Student: The target is a formylmethanofuran dehydrogenase subunit E domain-containing protein from a Nitrospinota bacterium: MTETNWKQDFFSKAEPIAMRDPLAAVLGAIADDEPIYYEYSDCVKVAGHACASVTTAFMMTKVALKELYGNEVPVRGEIDVRYAGARDQGANGPIGQVIQFLTGAAIETGFHGLGGRFVRADRFTYDDDFEGGDGITAEYTRLDTGAKVSVVANPSVIPMDEEVLGYSNYIAKVIQGIATDDEREKFYEYWQGKNREILLADHPGVFEVTKLS

The starting design is a 74-residue minibinder: MLYEKRLELPNGQEYLAQIEIDDETTEEQIDRTVDIIRDFLHQEFPGLKGIDEFMEEVKKALKENLEELREENR

The predicted pose of the binder on its target:
């Protein structure tokens, strides 16, 4: 059995998001009552990299689902998501792809259902006219009850050690392939250290969750 | 030479851009370095205002410093 040997030991330390998936169950991929577990490292596979935006997308969805479902296991494919921003601006595309992956809410290219059931398509919207809060913003709606929450995420409020923050200056050398091994490791301390803090450290003020209905 | 410029971050800390150039540095290398840092700042601090303006000031200053270095070494 082959597993990915991630360089970062913290990728496996976040609790997975457990999801029921009625479509997967009805088509026999999983037993009717068995949840599918979505790990942070699955989001890294979807995005093709581990960055603050991907990490934030995982965590903001986790907190949204906790508010919407409480102690119930969330139901993948029965969630609508409205994302504040255009799909082709900044990191909106990759953030939205991670949220789509986790929730089963897809854009127009998603599964169109079987006899009007198990529809994934048109459940996720990149909405350029949605003026979000001060940070990455998405509204999550639980389709069976109509319950809705807004999450505004701002990992930029997390303080960093000044020396580690300074390691971000190696990014141009790293991207261009001319950094030394020492410079690369220092840059990774910055880059992956921020991901670790977003994923595991529970900093106050990073996620603002608001019940809308 | 080492060029430095500060940008205030949302948490009250500062990003310190530190970029070295010499008389062999090209304008293309400056453009590439600036583009990488601009993309980095937008990725790391989504919604932070003034990133593009900050990076345009950095680019302009680096190209002016490059001209000065080349004049000094003619």
């Amino acid at each position: 059995m082959t597993e990915t040997n991630w360089k970062q030991d913290f990728f496996s330390k976040a609790e997975p998001i457990a999801m029921r998936d009625p479509l997967a169950a009805v088509l026999g991929a999983i037993a009717d009552d068995e949840p599918i577990y979505y790990e942070y490292s699955d989001c890294v596979k979807v995005a093709g990299h581990a960055c603050a935006s991907v990490t934030t997308a995982f965590m903001m969805t986790k907190v949204a689902l906790k508010e919407l479902y409480g102690n119930e296991v969330p139901v993948r494919g029965e969630i609508d998501v409205r994302y504040a921003g255009a799909r082709d601006q900044g990191a909106n595309g990759p953030i939205g792809q991670v949220i789509q992956f986790l929730t089963g809410a897809a854009i127009e290219t998603g599964f169109h259902g079987l006899g009007g059931r198990f529809v994934r398509a048109d459940r996720f919207t990149y909405d350029d006219d949605f003026e979000g809060g001060d940070g990455i913003t998405a509204e999550y709606t639980r389709l069976d009850t109509g319950a809705k929450v807004s999450v505004v995420a701002n990992p930029s409020v997390i303080p960093m050690d000044e020396e580690v923050l300074g390691y971000s200056n190696y990014i141009a050398k790293v991207i261009q392939g001319i950094a030394t091994d020492d410079e690369r490791e220092k840059f990774y301390e910055y880059w992956q250290g921020k991901n670790r803090e977003i994923l595991l450290a529970d900093h106050p003020g990073v996620f603002e969750v608001t019940k809308l209905s | 030479m080492l060029y430095e410029k500060r940008l205030e971050l949302p948490n009250g800390q500062e990003y310190l851009a530190q970029i070295e150039i010499d008389d062999e540095t090209t304008e293309e290398q400056i453009d590439r370095t600036v583009d990488i840092i601009r993309d980095f700042l937008h990725q790391e601090f989504p919604g932070l205002k003034g990133i593009d303006e900050f990076m345009e000031e950095v680019k302009k200053a680096l190209k002016e410093n490059l001209e000065e270095l080349r004049e000094e070494n003619r």

Where do they meet?

Tutor: The structures are predictions, and the binding changes are computed from them rather than measured. On the binder's first helix, I36 lies against target I171, A172, I175 and Q176, while F40 and E44 reach target Y190 and W191. The following loop meets target I136 and S156. The binder's first two strands and their connecting loop follow the target from S156 to N169. Throughout, residues numbered up to 48 are the binder's, and higher ones are the target's.

Student: What happens with P10I, F40Q and E44D together?

Tutor: Predicted affinity falls sharply. Loop residue 10 moves from target S156 to N154 and V157. Q40 hydrogen-bonds to Y190 but gives up the ring's packing against it and S168, and the shorter D44 loses the salt bridge to K194. Putting a polar amide on a largely hydrophobic patch may be costly, though this mutant cannot separate the effects.

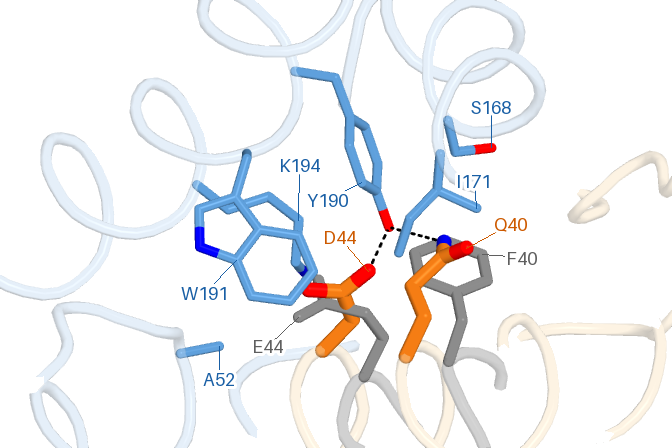
E44D and F40Q near target Y190, W191 and K194, with old side chains gray, new ones orange and target residues blue. Here and below, any dashes link polar atoms that lie close in one sampled model; only those that persist from model to model count as bonds in the text.

Student: And L48Q, in the loop after the helix?

Tutor: It lowers predicted affinity. L48 has no lasting target contact, and glutamine only grazes S156. Binder E44 loses its hold on Y190 while other helix contacts appear, so the leucine may help position this segment indirectly.

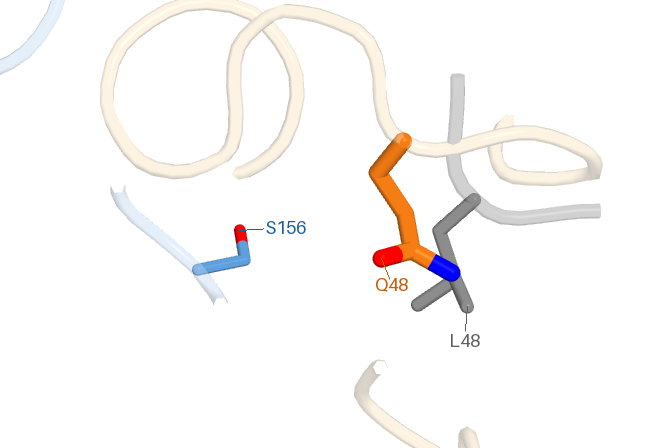
L48Q beside target S156.

Student: What about R32Y, earlier in the helix?

Tutor: Predicted affinity falls. Either side chain rests against target Q176, so the local contacts offer little explanation. Farther away, binder E44 loses its hydrogen bond to Y190.

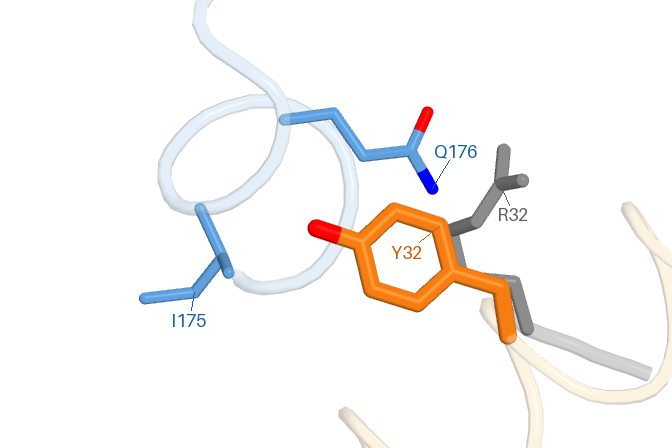
R32Y with target I175 and Q176.

Student: How does Q43M fare, near the helix's end?

Tutor: Predicted affinity rises, and this mutant becomes the parent, the design that further mutations build on. Glutamine only skims target H49, C51 and W191. Methionine packs against them, and its backbone hydrogen-bonds to S53. A flexible, nonpolar side chain probably fits better among these rings and the cysteine, helping to seat the backbone.

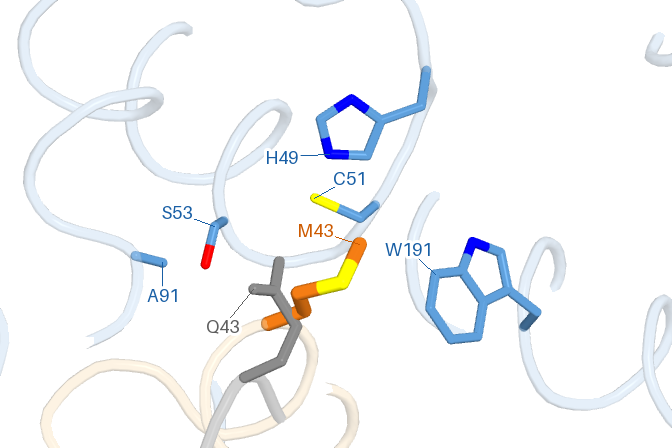
Q43M among target H49, C51, S53 and W191.

Student: What does Q13R do on the second strand?

Tutor: It brings a large fall in predicted affinity. Q13 hydrogen-bonds to target E162 and the M160 backbone, and lies against L165. Arginine trades all that for packing on P159, and binder N11 loses its bond to the I158 backbone. Despite the acidic E162 nearby, the site seems to prefer a compact amide that can both donate and accept hydrogen bonds.

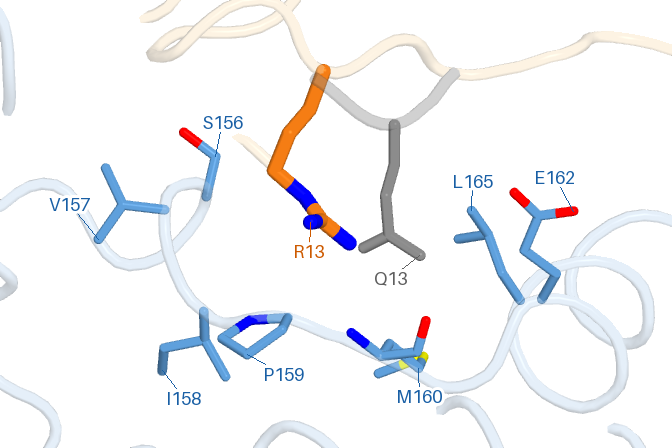
Q13R near target P159, M160, E162 and L165.

Student: Back on the helix, what about H42N?

Tutor: Predicted affinity falls. Histidine rests on target G90, whereas asparagine merely brushes S53 and A91. Glycine leaves its backbone exposed, and a flat ring may cover that surface better than a small amide.

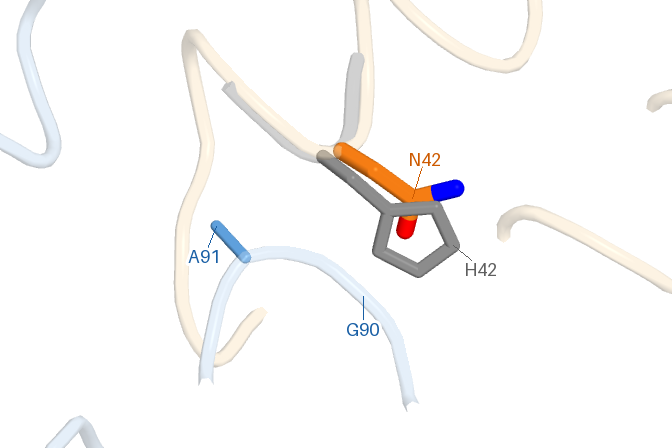
H42N beside target G90 and A91.

Student: And E44S?

Tutor: Here predicted affinity rises, so E44S joins Q43M in the parent. Serine keeps the hydrogen bond to target Y190 and the backbone bond to K194, while giving up glutamate's aromatic packing and bond to A52. Binder P46 now reaches A52. Perhaps a small hydroxyl satisfies Y190 without the cost of stripping water from a charge.

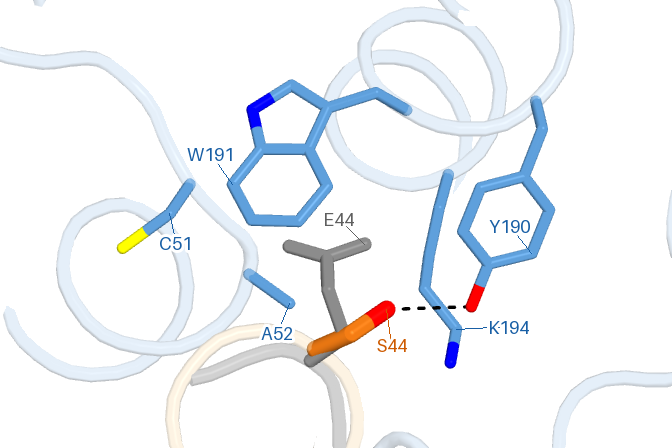
E44S with target A52, Y190, W191 and K194.

Student: What about P46L, just beyond the helix?

Tutor: That lowers predicted affinity. Leucine retains proline's contacts with target A52, S53, I136 and P155 and adds a backbone hydrogen bond to S156. However, binder H42 loses S53 and G90, and M43 loses H49. Proline's rigid ring may hold the neighboring helix end in place.

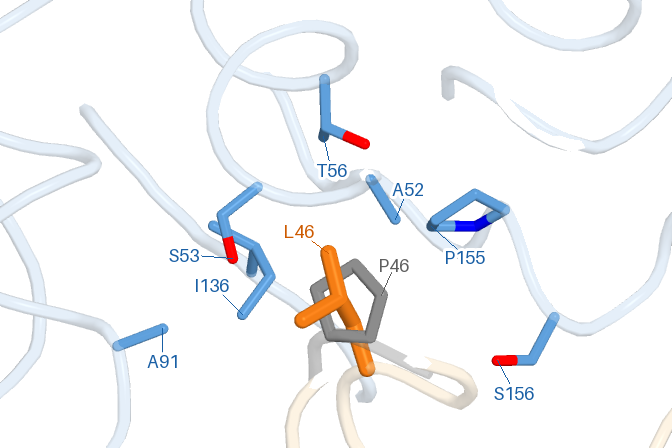
P46L among target A52, S53, I136, P155 and S156.

Student: What does adding a hydroxyl through F40Y do?

Tutor: Predicted affinity falls. Tyrosine preserves the packing against target S168, I171, Y190 and W191 and adds hydrogen bonds to S168 and Y190, so the contacts don't explain the result. Possibly burying the hydroxyl costs more than those bonds repay.

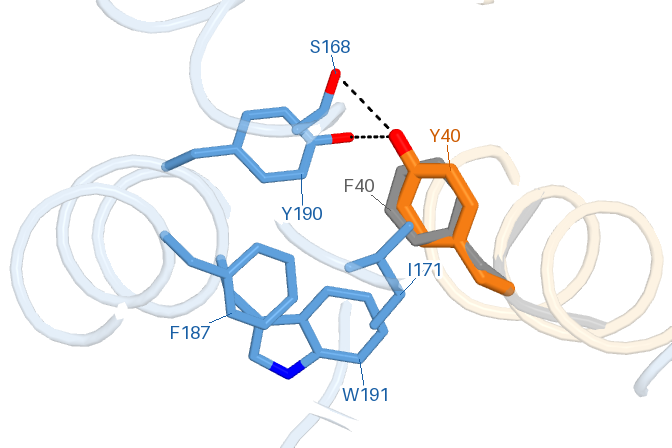
F40Y with target S168, I171, Y190 and W191.

Student: How about N11S, M43N and P46Q together?

Tutor: Predicted affinity falls steeply. S11 still touches target V157 but lacks asparagine's bond to the I158 backbone. N43 loses methionine's packing and the backbone bonds to S53, while Q46 exchanges proline's packing for a hydrogen bond to N92. Losing nonpolar contact around the helix end is a plausible cause, though the mutations act together.

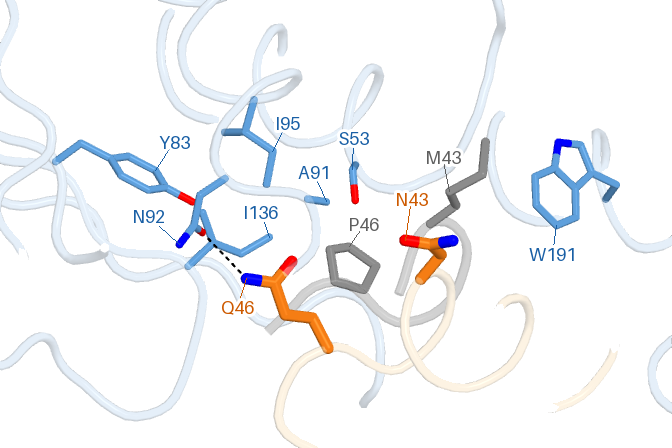
P46Q and M43N near target S53, N92, I136 and W191.

Student: And Y15F, L16V and Q18N along the second strand?

Tutor: Predicted affinity is essentially unchanged, and the parent stays. Either ring at 15 makes only glancing contact, and positions 16 and 18 keep their backbone hydrogen bonds to target N169, although N18 no longer packs against it. Reliance on the backbone may explain this tolerance.

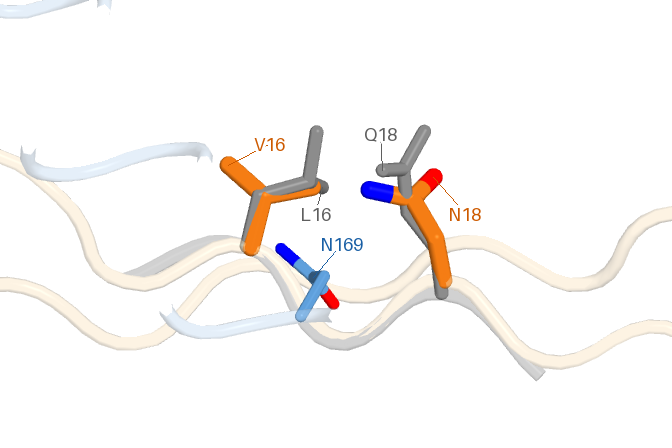
Q18N and L16V beside target N169.

Student: What if L16V comes with E14D and F40M?

Tutor: Predicted affinity rises, and all three enter the parent. Strand residue 14 still only grazes target L165, and V16 keeps the backbone bond to N169. M40 packs against S168, I171 and W191 but not Y190. Binder I36 gains A172 and S44 gains W191, while Q13 loses E162 and L165. A flexible methionine might let the helix settle better, but its contribution is not isolated.

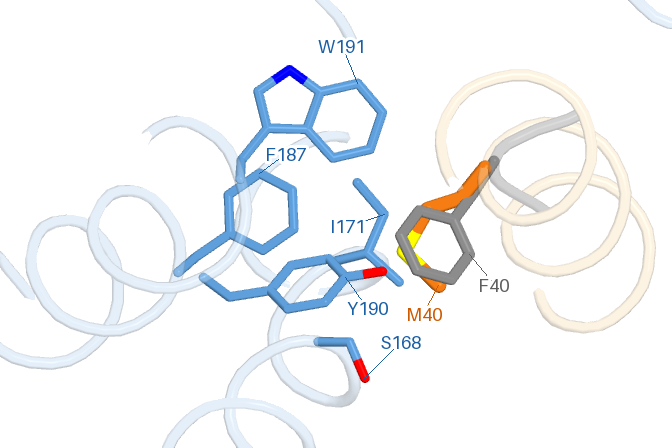
F40M with target S168, I171, Y190 and W191.

Student: What comes of Q13H, Q18S and M43Q?

Tutor: A large fall in predicted affinity. H13 loses the hydrogen bond to the target's M160 backbone, while S18 preserves the N169 contacts. Q43 keeps C51, W191 and the S53 bonds but loses H49. The earlier single mutations make both 13 and 43 plausible contributors.

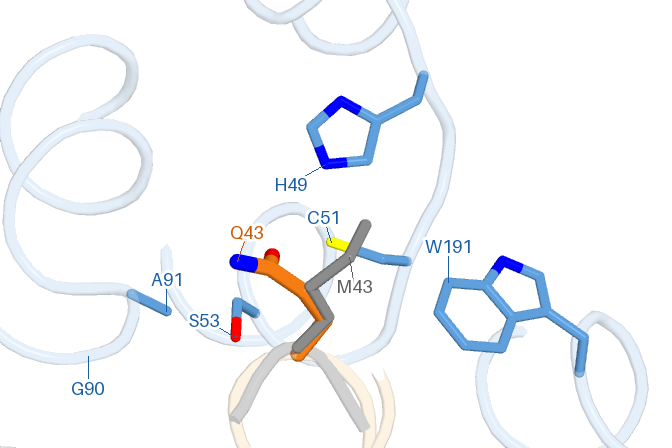
M43Q among target H49, C51, S53 and W191.

Student: And D14A, A17R and Q18R, all on the second strand?

Tutor: Together they lower predicted affinity. Position 14 stays marginal. R17 adds packing and hydrogen bonds to target N169, which alanine hardly reaches, while R18 keeps only its backbone bond. Binder I36 loses A172 and Q176, so the strand's new contacts may come at the helix's expense.

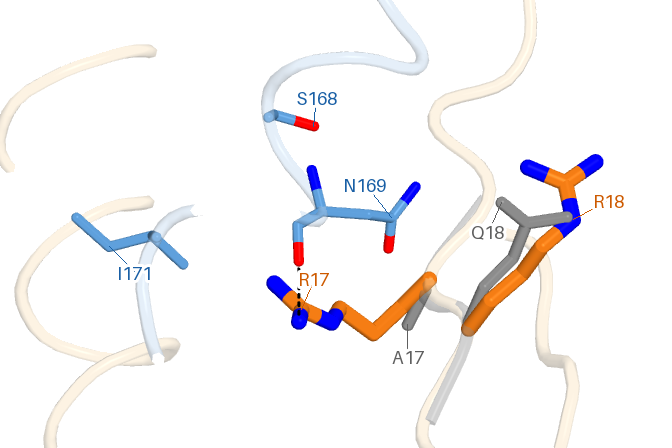
A17R and Q18R near target S168, N169 and I171.

Student: How do L9Q, H42E and F45M fare?

Tutor: Predicted affinity falls a long way. Position 9, on the first strand, loses its already faint contact. E42 keeps the backbone bond to target S53 but leaves G90, and M45 makes only light contacts where phenylalanine packs against S156 and K194. Binder P10 and N11 also lose contacts, suggesting a disturbance across both loops.

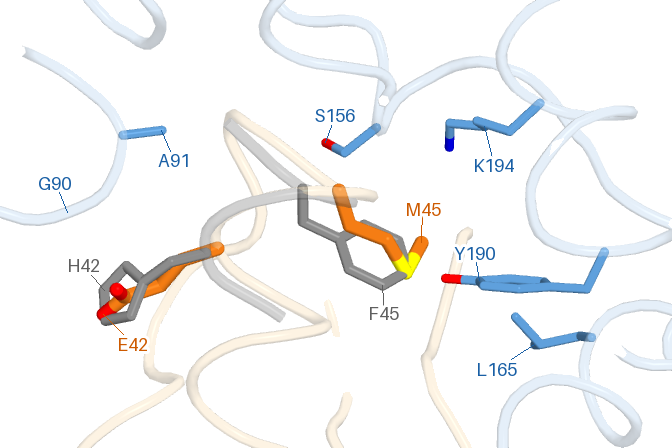
F45M and H42E with target G90, S156, Y190 and K194.

Student: What about I36N in the helix?

Tutor: Predicted affinity falls. Isoleucine spans target I171, A172, I175 and Q176, whereas asparagine holds only I175. This mostly nonpolar face of a target helix probably suits a branched hydrocarbon better than an amide.

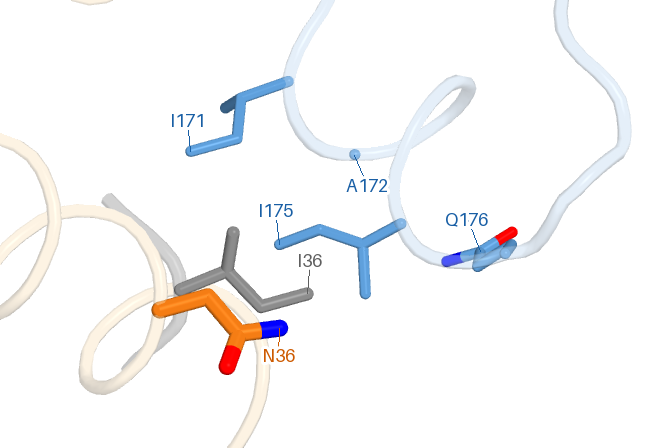
I36N against target I171, A172, I175 and Q176.

Student: And P46Q by itself?

Tutor: It too lowers predicted affinity. Glutamine hydrogen-bonds to target S53 and N92 and still touches I136, but loses proline's other packing. Binder M43 also loses H49 and its bonds to S53. As with leucine, replacing proline appears to unsettle the helix end.

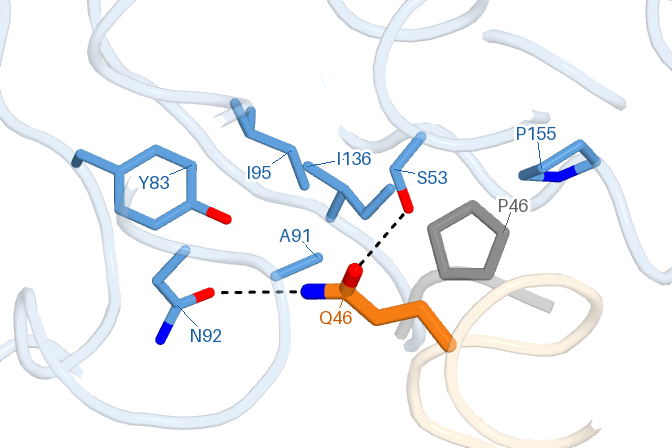
P46Q near target S53, N92, I136 and P155.

Student: What happens with A17I, F45Y and G47N?

Tutor: Predicted affinity falls sharply. I17 still scarcely reaches target N169, and Y45 retains S156 and K194. N47 gains packing on G135 and N154 and hydrogen bonds to N154 and S156. Yet binder M43 loses its backbone pairing with S53, and S44 loses W191 and K194. The loop may need glycine's conformational freedom, though the other mutations could contribute.

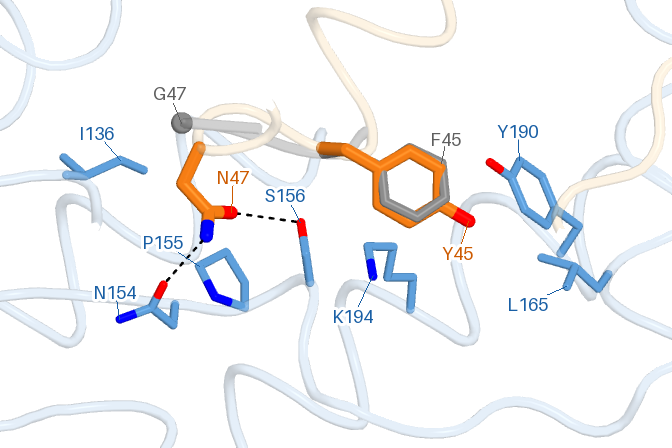
F45Y and G47N with target I136, N154, S156 and K194.

Student: Which design comes out best overall?

Tutor: The parent carrying E14D, L16V, F40M, Q43M and E44S. Its predicted affinity is far above the starting design's, and its interface is confidently modelled.

Its sequence is: MLYEKRLELPNGQDYVAQIEIDDETTEEQIDRTVDIIRDMLHMSFPGLKGIDEFMEEVKKALKENLEELREENR

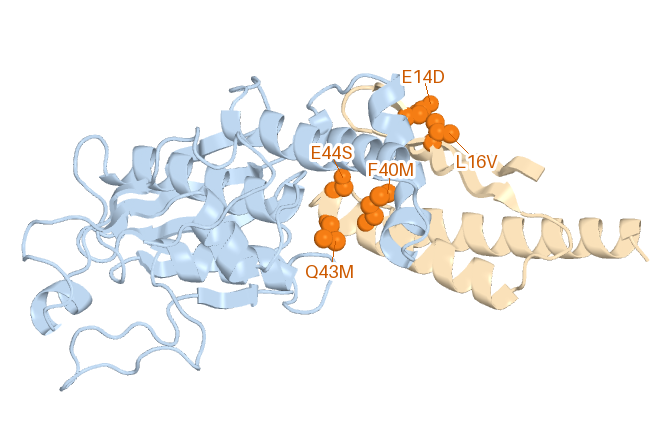
The final complex, with the target pale blue, the binder pale orange and side chains that differ from the start as orange spheres.

Student: So what does this target want from a binder?

Tutor: The predictions favor a helix with a nonpolar face: I36 against target I171 and I175, a hydrophobic residue such as methionine at 40, and M43 against H49, C51 and W191. Around the helix end, they favor the H42 ring over target G90, a small neutral hydroxyl at 44 for Y190, and proline at 46. Keeping R32 and L48 is also favored, as are F45 and G47 on the weaker evidence of combined mutations.

Along the strands and their loop, the favored pattern has the N11 and Q13 amides bonding to the target backbone at I158 and M160. Positions 16 and 18 reach N169 through their own backbone and seem more tolerant.

The predictions argue against polar groups at 36, 40 and 43, against arginine at 13, and against adding hydrogen bonds at the expense of the helix's packing or its backbone bonds to target S53.